Q: The site on this target features a glutamate on a helix, next to a short stretch of strands and loops. What is the protein, and what is the binder?

A: The target is a NifU C-terminal domain-containing protein of the NIF iron-sulfur cluster assembly system, from Halobacteriaceae. The binder is a nanobody, numbered sequentially along its chain. All structures and binding effects here are computed, and none is measured.

Q: Then take these sequences.

Target: MSADNSERPTGDVDPERDLTERVETFLARNFPQIQLHGGTAGVEGVDAESGEVWLALGGACSGCGISPMTVGAIQSRLPQEVPEISTVHVDAGGTGGHF

Starting nanobody: QVQLQESGGGLVQAGGSLRLSCAGSGRPLSDFNIAWFRQAPGKEREFVSSISSRSGFPVYRDSVKGRFTIARDNAANAVYLQMNSLKPEDTAVYYCAAAEFGRSYDYWGQGTQVTVSS

Here is the predicted structure of the unmutated complex.
């Protein structure tokens, strides 16, 4: 989280905070099934200069995994909705990922 | 690391309203995805609503959509669940839970009972 907006020369938008909020909104709006099944999705990090985002997806209960198709759909659609993002890295479930 | 305490439960007639509160201590709740779950006797715990850590965009279970509203108040370090048009099937113990970004819900409150009578 960045809160240093008093020393920026123009505007009061932190590009990485803005991208983080937009990516989190995208996940909640377009992939609510993650939360509905007790899982979570969030932004582990973003690099506004390179257009890379690191997502962490977690399942919460037995039989409530994050499907590879859901991961693929996120990776395909996120750059379409947030054009500043070009590369989407996904770590699913807090365990060694499989996609 | 973070402790959660629910409040605001009670007995209410069908059609009534309650507001649940989830107060956080130890760490700011803005670091977490916060969710409400509920569990009726003899049933599995089920997701009710969540609010994301950074964007504040909510998710609702279909059966509560339009009746329940989740909101975050970072200054109070709290999350609220406004429950309107309550039905007997909403009767349950309601739990507040917190998850760090993309992780499981590892932090849980003790629960608050909501009872909706007809």
């Amino acid at each position: 989280m960045s809160a240093d907006n008093s020393e920026r020369p123009t505007g009061d938008v932190d590009p990485e905070r803005d991208l983080t909020e937009r990516v989190e909104t995208f996940l909640a709006r377009n992939f609510p099934q993650i939360q509905l099944h007790g899982g979570t999705a969030g932004v582990e990090g973003v690099d506004a200069e390179s257009g890379e985002v690191w997502l962490a997806l977690g399942g919460a209960c037995s039989g409530c995994g994050i499907s590879p198709m859901t991961v693929g759909a996120i990776q395909s659609r996120l750059p379409q909705e947030v054009p500043e993002i070009s590369t989407v890295h996904v770590d699913a479930g807090g365990t060694g990922g499989h996609f | 690391q973070v402790q959660l305490q629910e409040s605001g439960g009670g007995l209410v007639q069908a059609g009534g309203s309650l507001r649940l509160s989830c107060a956080g201590s130890g760490r700011p709740l803005s670091d977490f995805n916060i969710a409400w779950f509920r569990q009726a006797p003899g049933k599995e715990r089920e997701f009710v609503s969540s609010i994301s850590s950074r964007s504040g965009f909510p998710v609702y279970r279909d059966s509560v959509k339009g009746r329940f509203t989740i909101a975050r108040d970072n200054a109070a370090n709290a999350v609220y669940l406004q429950m309107n048009s309550l039905k007997p099937e909403d009767t349950a113990v309601y739990y507040c839970a917190a998850a760090e970004f993309g992780r499981s819900y590892d932090y849980w409150g003790q629960g608050t009972q909501v009872t909706v009578s007809s």

If F57L/G102I goes into the binder, is the complex more or less stable?

A: Less stable, by prediction. In CDR2, F57 lies against the target's helix at T25, A28 and R29, while G102 in CDR3 grazes the target's T40, A56 and G58. The variant has no reliable placement. Leucine may cover the helix less well than a ring, or isoleucine may crowd the strands.

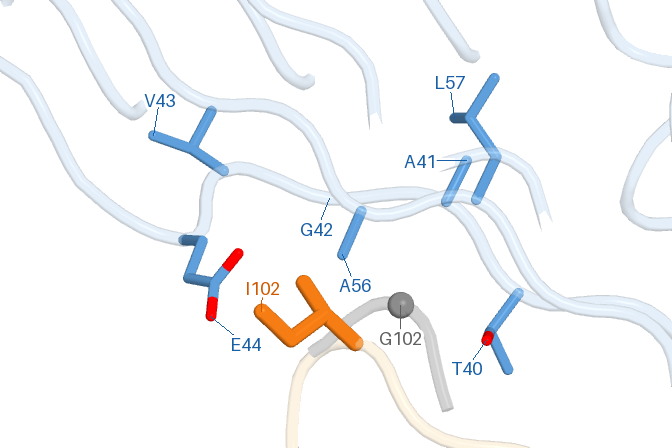
G102I near the target's T40, E44 and A56, with the old side chain gray, the new one orange and target residues blue. In every panel, a dashed line is a polar contact in that particular model; the text goes by what most predictions agree on, which may be fewer bonds.

Q: What happens to binding with S55T/G102A?

A: Predicted binding gets weaker. The binder's S55 nestles against the target's E21, E24 and T25, with a backbone hydrogen bond to E24. Each mutation adds only a methyl group, yet the docking becomes uncertain, suggesting that at least one position has little spare room.

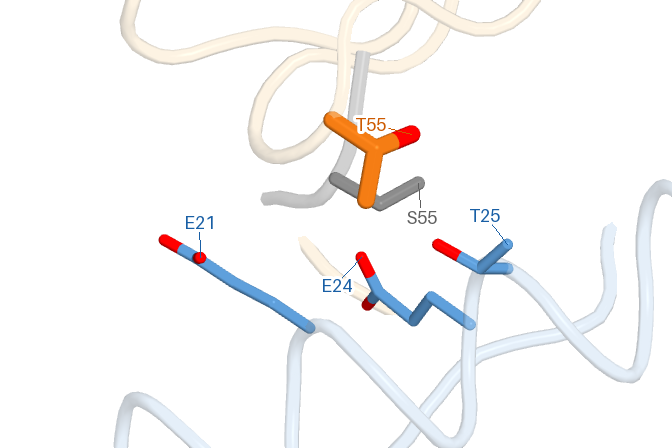
S55T beside the target's E21, E24 and T25.

Q: Does R54H/S55Q hurt the binder's grip?

A: Yes, it is expected to weaken it. R54 in CDR2 touches the target's T20, forms a salt bridge and a backbone hydrogen bond with E24, and hydrogen-bonds to the V43 backbone. Histidine is shorter and mostly neutral, and glutamine is bulkier than serine. Either could unsettle the loop, though no dependable pose shows which.

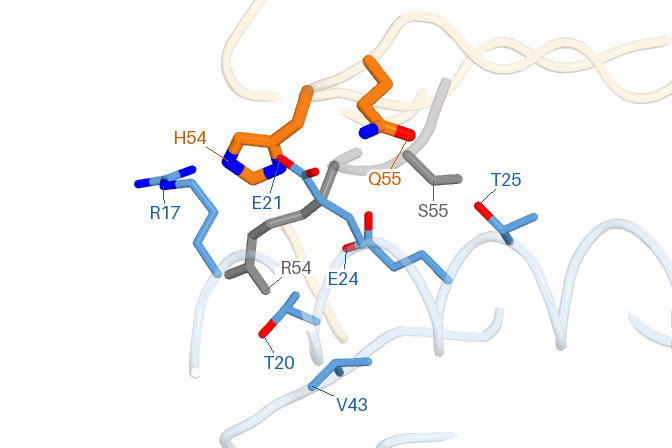
R54H/S55Q near the target's T20, E21, E24 and T25.

Q: Does S55R/G102M let the binder engage more strongly?

A: No, less strongly in the model, which cannot place it with confidence. Arginine might seem suited to the target's acidic E21 and E24, but both mutations put long side chains where tiny residues sit close to the target. Crowding is a plausible cause.

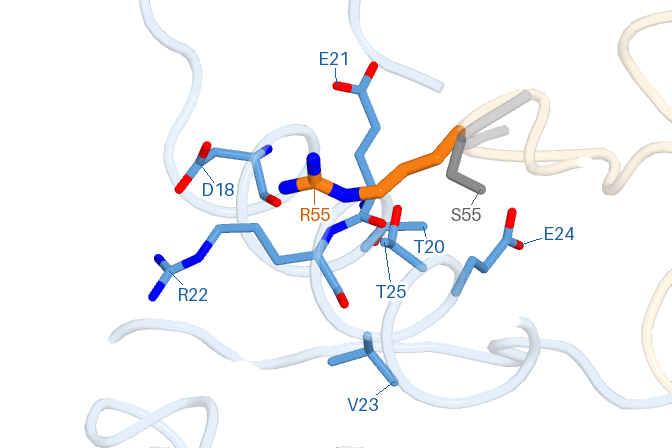
S55R laid onto the earlier pose, near the target's E21, E24 and T25.

Q: Is the binder worse than the running best after R54N/Y105N?

A: Yes, it is predicted to bind worse, with no settled pose. Asparagine at 54 cannot form a salt bridge with the target's E24. Y105 in CDR3 hydrogen-bonds to the target's Q35 and rests on T40, and asparagine there keeps polarity but lacks the ring's reach and surface.

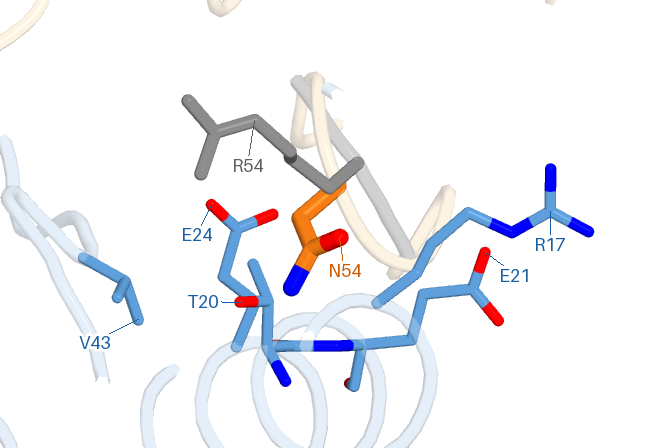
R54N laid onto the earlier pose, near the target's T20, E24 and V43.

Q: How does V59L/Y105N rate for affinity: positive, negative or null?

A: Negative, the prediction says. V59 in CDR2 fits against the target's A28, P32 and Q35. Leucine is also hydrophobic but extends farther, and might overfill that spot. The new contacts are unresolved, however, and losing the tyrosine could account for the result alone.

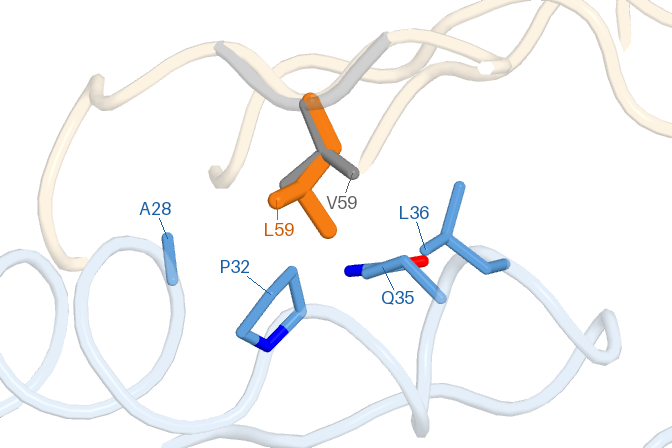
V59L laid onto the earlier pose, near the target's A28, P32, Q35 and L36.

Q: With R103I/Y105N, is the complex more or less stable?

A: Less stable as modelled, and its arrangement is unclear. R103 in CDR3 bonds to the target's T40 through its backbone, which isoleucine could in principle also do. Y105N is common to three losing variants, casting suspicion on it without isolating it.

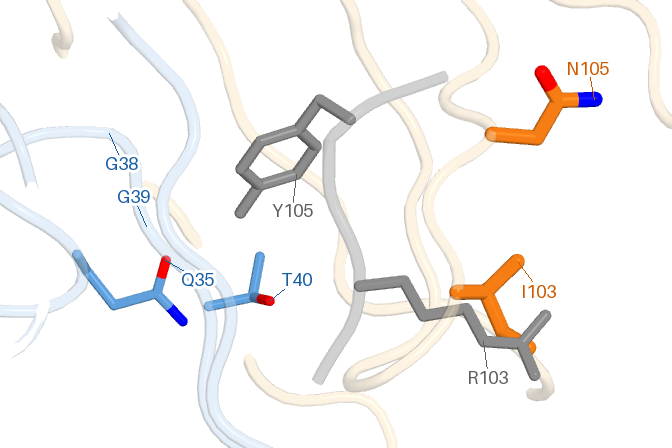
R103I/Y105N laid onto the earlier pose, near the target's Q35, G38 and T40.

Q: What does F57M/S104N do to binding?

A: It weakens computed binding and leaves no trustworthy pose. Flexible methionine replaces the flat ring on the target's helix. S104 in CDR3 hydrogen-bonds to the backbone of the target's G59, and the larger asparagine may not fit beside that loop.

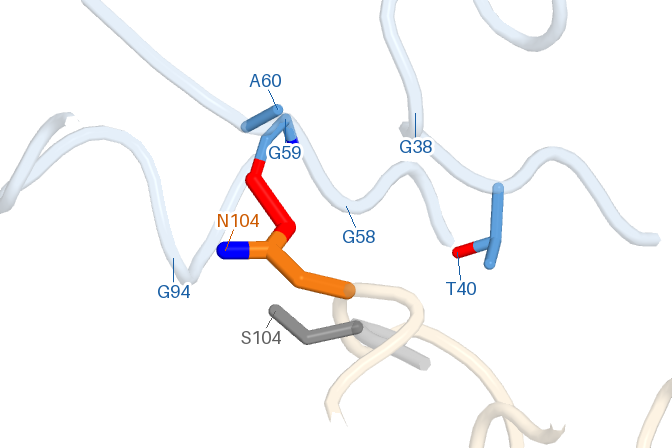
S104N near the target's T40, G58 and G59.

Q: Would N33D/S52H loosen the binder's hold?

A: Yes, by prediction, so the starting design remains the running best. N33 in CDR1 only brushes the target's T40, and S52 in CDR2 only brushes E24. Aspartate brings negative charge toward an acidic surface and histidine adds bulk, but the placement is too uncertain to confirm either explanation.

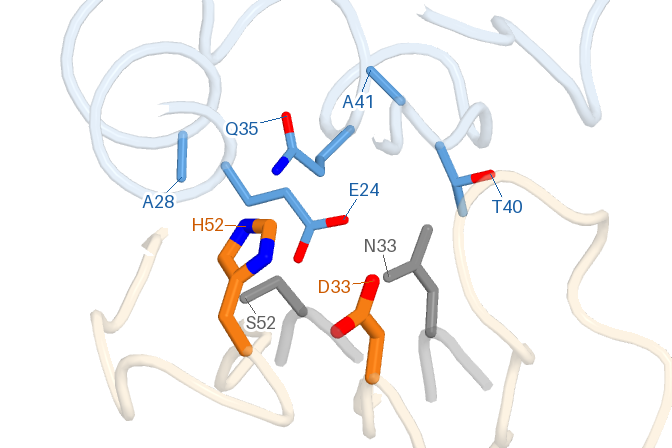
N33D/S52H near the target's E24, Q35 and T40.

Q: Will N33F/S104G strengthen engagement?

A: Yes, predicted binding is far stronger, and this becomes the running best. F33 packs against the target's Q35 and T40, filling space that asparagine hardly uses. G104 gives up the hydrogen bond to the target's G59, and the binder's framework F37 loses contact with G38. Better packing, a freer CDR3 or both may outweigh those losses.

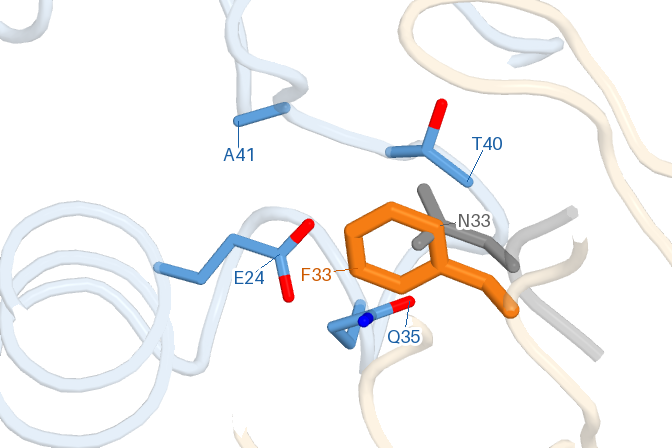
N33F beside the target's Q35 and T40.

Q: Is S50D/S55Y a worse binder than this running best?

A: Yes, far worse in the prediction, with no credible docking. S50 in CDR2 sits at the edge of the target's Q35, where aspartate may bury a charge. The binder's S55 now also hydrogen-bonds to the target's T25, and tyrosine is probably too large to preserve that close fit.

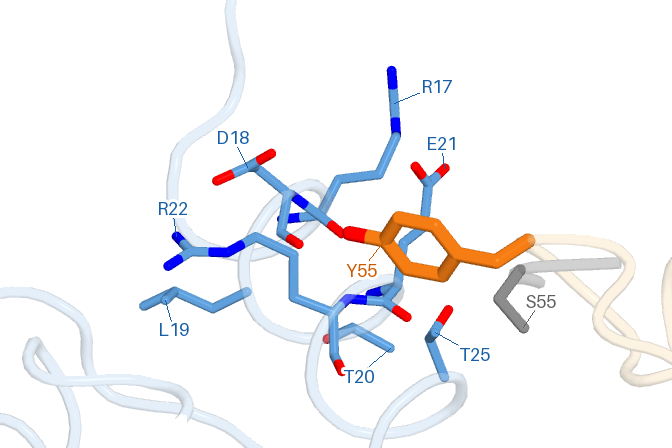
S55Y laid onto the earlier pose, near the target's T20, E21 and T25.

Q: Is F33N/S55T positive, negative or null for affinity?

A: Strongly negative, as computed. The reversion removes the ring that covers the target's Q35 and T40, and threonine adds a branch beside the target's E21, E24 and T25. The pose becomes unreliable, and the two effects cannot be separated.

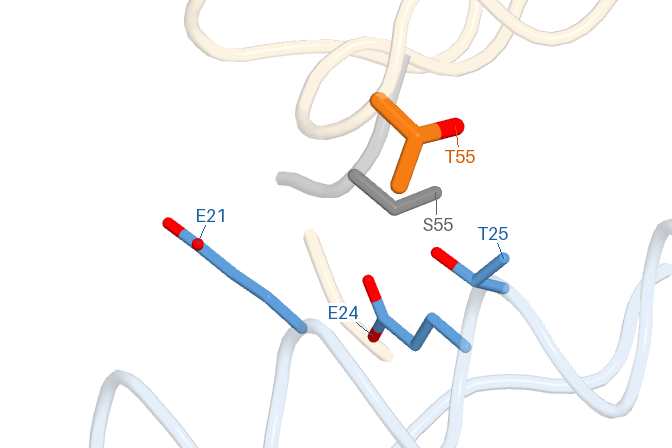
S55T next to the target's E21, E24 and T25.

Q: Does R54K make the complex more or less stable?

A: More stable, by prediction, and it is carried forward. In the running best, R54 touches the target's T20 and makes its backbone bond to E24, but no longer forms the salt bridge. Lysine keeps both contacts and also packs against E24, as does the binder's S52. This lone mutation earns the credit, perhaps because a slimmer positive side chain lets CDR2 settle against the helix.

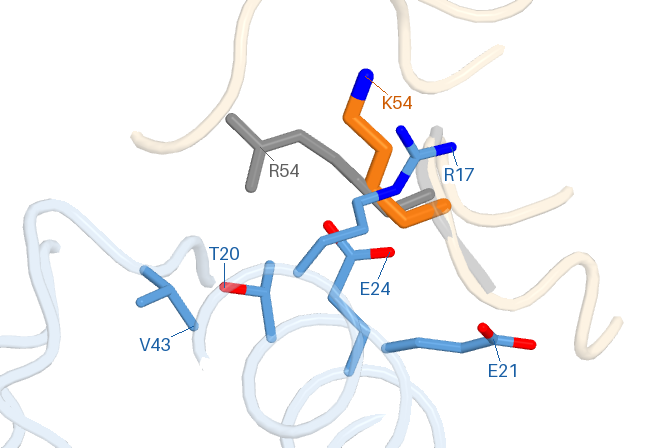
R54K near the target's T20, E21 and E24.

Q: What happens to binding with K54R/S55T?

A: Modelled binding gets much weaker. Arginine forms a salt bridge with the target's E24, but the backbone bonds to E24 from positions 54 and 55 disappear. T55 loses the hydrogen bond to the target's T25, and the binder's S52 and S53 lose their E24 contacts. The salt bridge apparently cannot make up for a poorly seated loop.

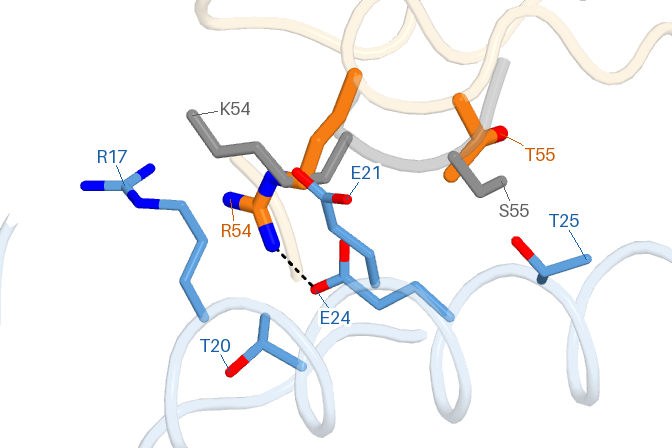
K54R/S55T near the target's T20, E21, E24 and T25.

Q: Does F33V/S52G hurt the grip?

A: No, it is expected to improve it, giving a new running best. V33 only skims the target's Q35, and G52 draws back from E24, so the local contacts do not explain the gain. CDR3 may: A99 now meets the target's T40, G102 bonds backbone to backbone with G58, and R103 trades its T40 bond for a salt bridge with E44. Meanwhile, the binder's V59 and F101 lose contact with the target's P32 and G42, respectively.

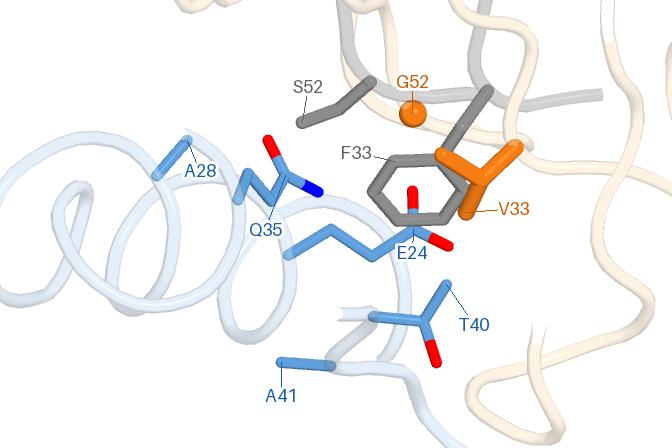
F33V/S52G near the target's E24, Q35 and T40.

Q: Can K54N/G104A make the binder engage more strongly?

A: No, far less strongly in the prediction. K54 lies along the target's R17, T20 and E21. Asparagine keeps T20 and adds a hydrogen bond to E24, but has less reach and no charge. A104 loses the backbone bond that G104 now makes to the target's T40, although the binder's R103 regains one. The binder's S50 and S55 also lose hydrogen bonds to the target's Q35 and T25, suggesting a wider disturbance.

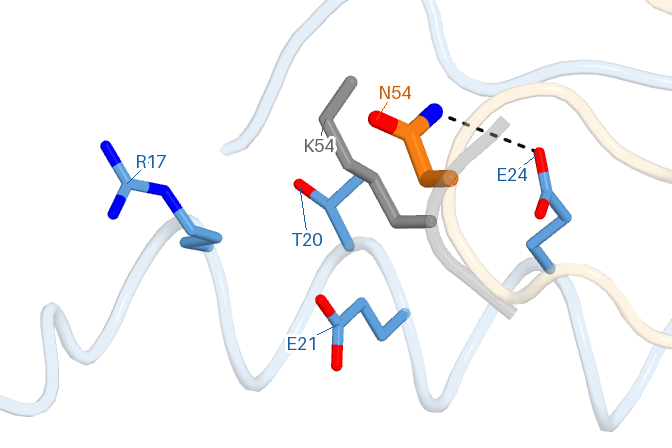
K54N near the target's R17, T20, E21 and E24.

Q: Is the binder worse after G52S/F101P?

A: No, it is predicted to bind better, and both mutations are kept. S52 again packs against the target's E24. P101 gives up phenylalanine's contacts with the target's V43 and E44, and only lightly touches T40, A41 and G42. The binder's V33 and R103 gain contacts with T40, while its S53 loses hydrogen bonds to E24 and its F37 leaves the target's G38. Proline may brace CDR3 in a useful shape, though its effect is not isolated.

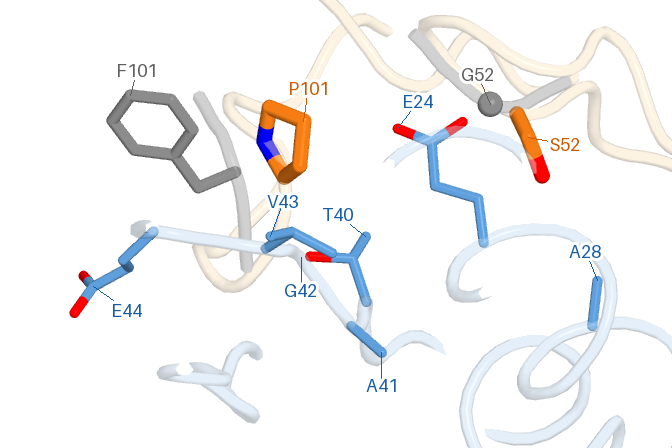
G52S/F101P near the target's E24, T40, G42 and E44.

Q: Which design is best overall?

A: That last variant, which is N33V/R54K/F101P/S104G relative to the start. Its predicted binding is far better, and its interface is modelled with confidence.

Final nanobody: QVQLQESGGGLVQAGGSLRLSCAGSGRPLSDFVIAWFRQAPGKEREFVSSISSKSGFPVYRDSVKGRFTIARDNAANAVYLQMNSLKPEDTAVYYCAAAEPGRGYDYWGQGTQVTVSS

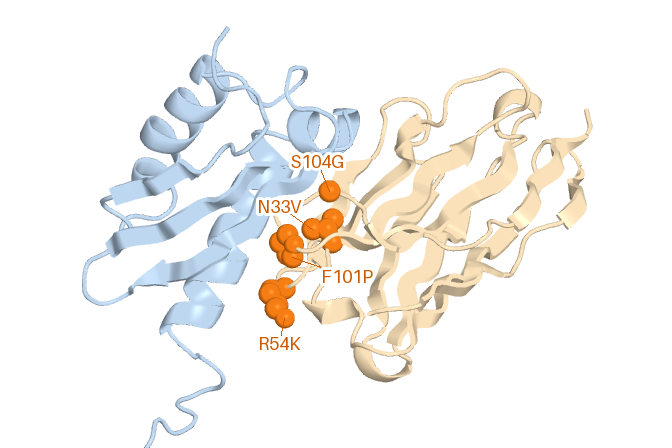
The final complex, with the target pale blue, the binder pale orange and side chains that differ from the start as orange spheres.

Q: What does this target want from a binder?

A: The predictions favor a CDR2 seated closely on the target's helix. The binder's K54 and S55 bond through their backbones to E24, with lysine preferred over arginine at 54 and a small serine at 55 reaching the target's T25. The binder's aromatic F57 and hydrophobic V59 and F47 cover the target from T25 to L36, while its S50 hydrogen-bonds to the target's Q35.

Around the target's T40, they favor a hydrophobic residue at binder position 33, the ring of Y105, and a CDR3 with proline at 101 and glycines at 102 and 104. That loop offers backbone bonds to the target's T40 and G58, and a salt bridge from R103 to the target's E44.

They argue against enlarging the binder's S55 or either glycine, shortening K54, replacing the rings at 57 and 105, or adding aspartate at 33 or 50. These warnings come from paired mutations, so each is tentative.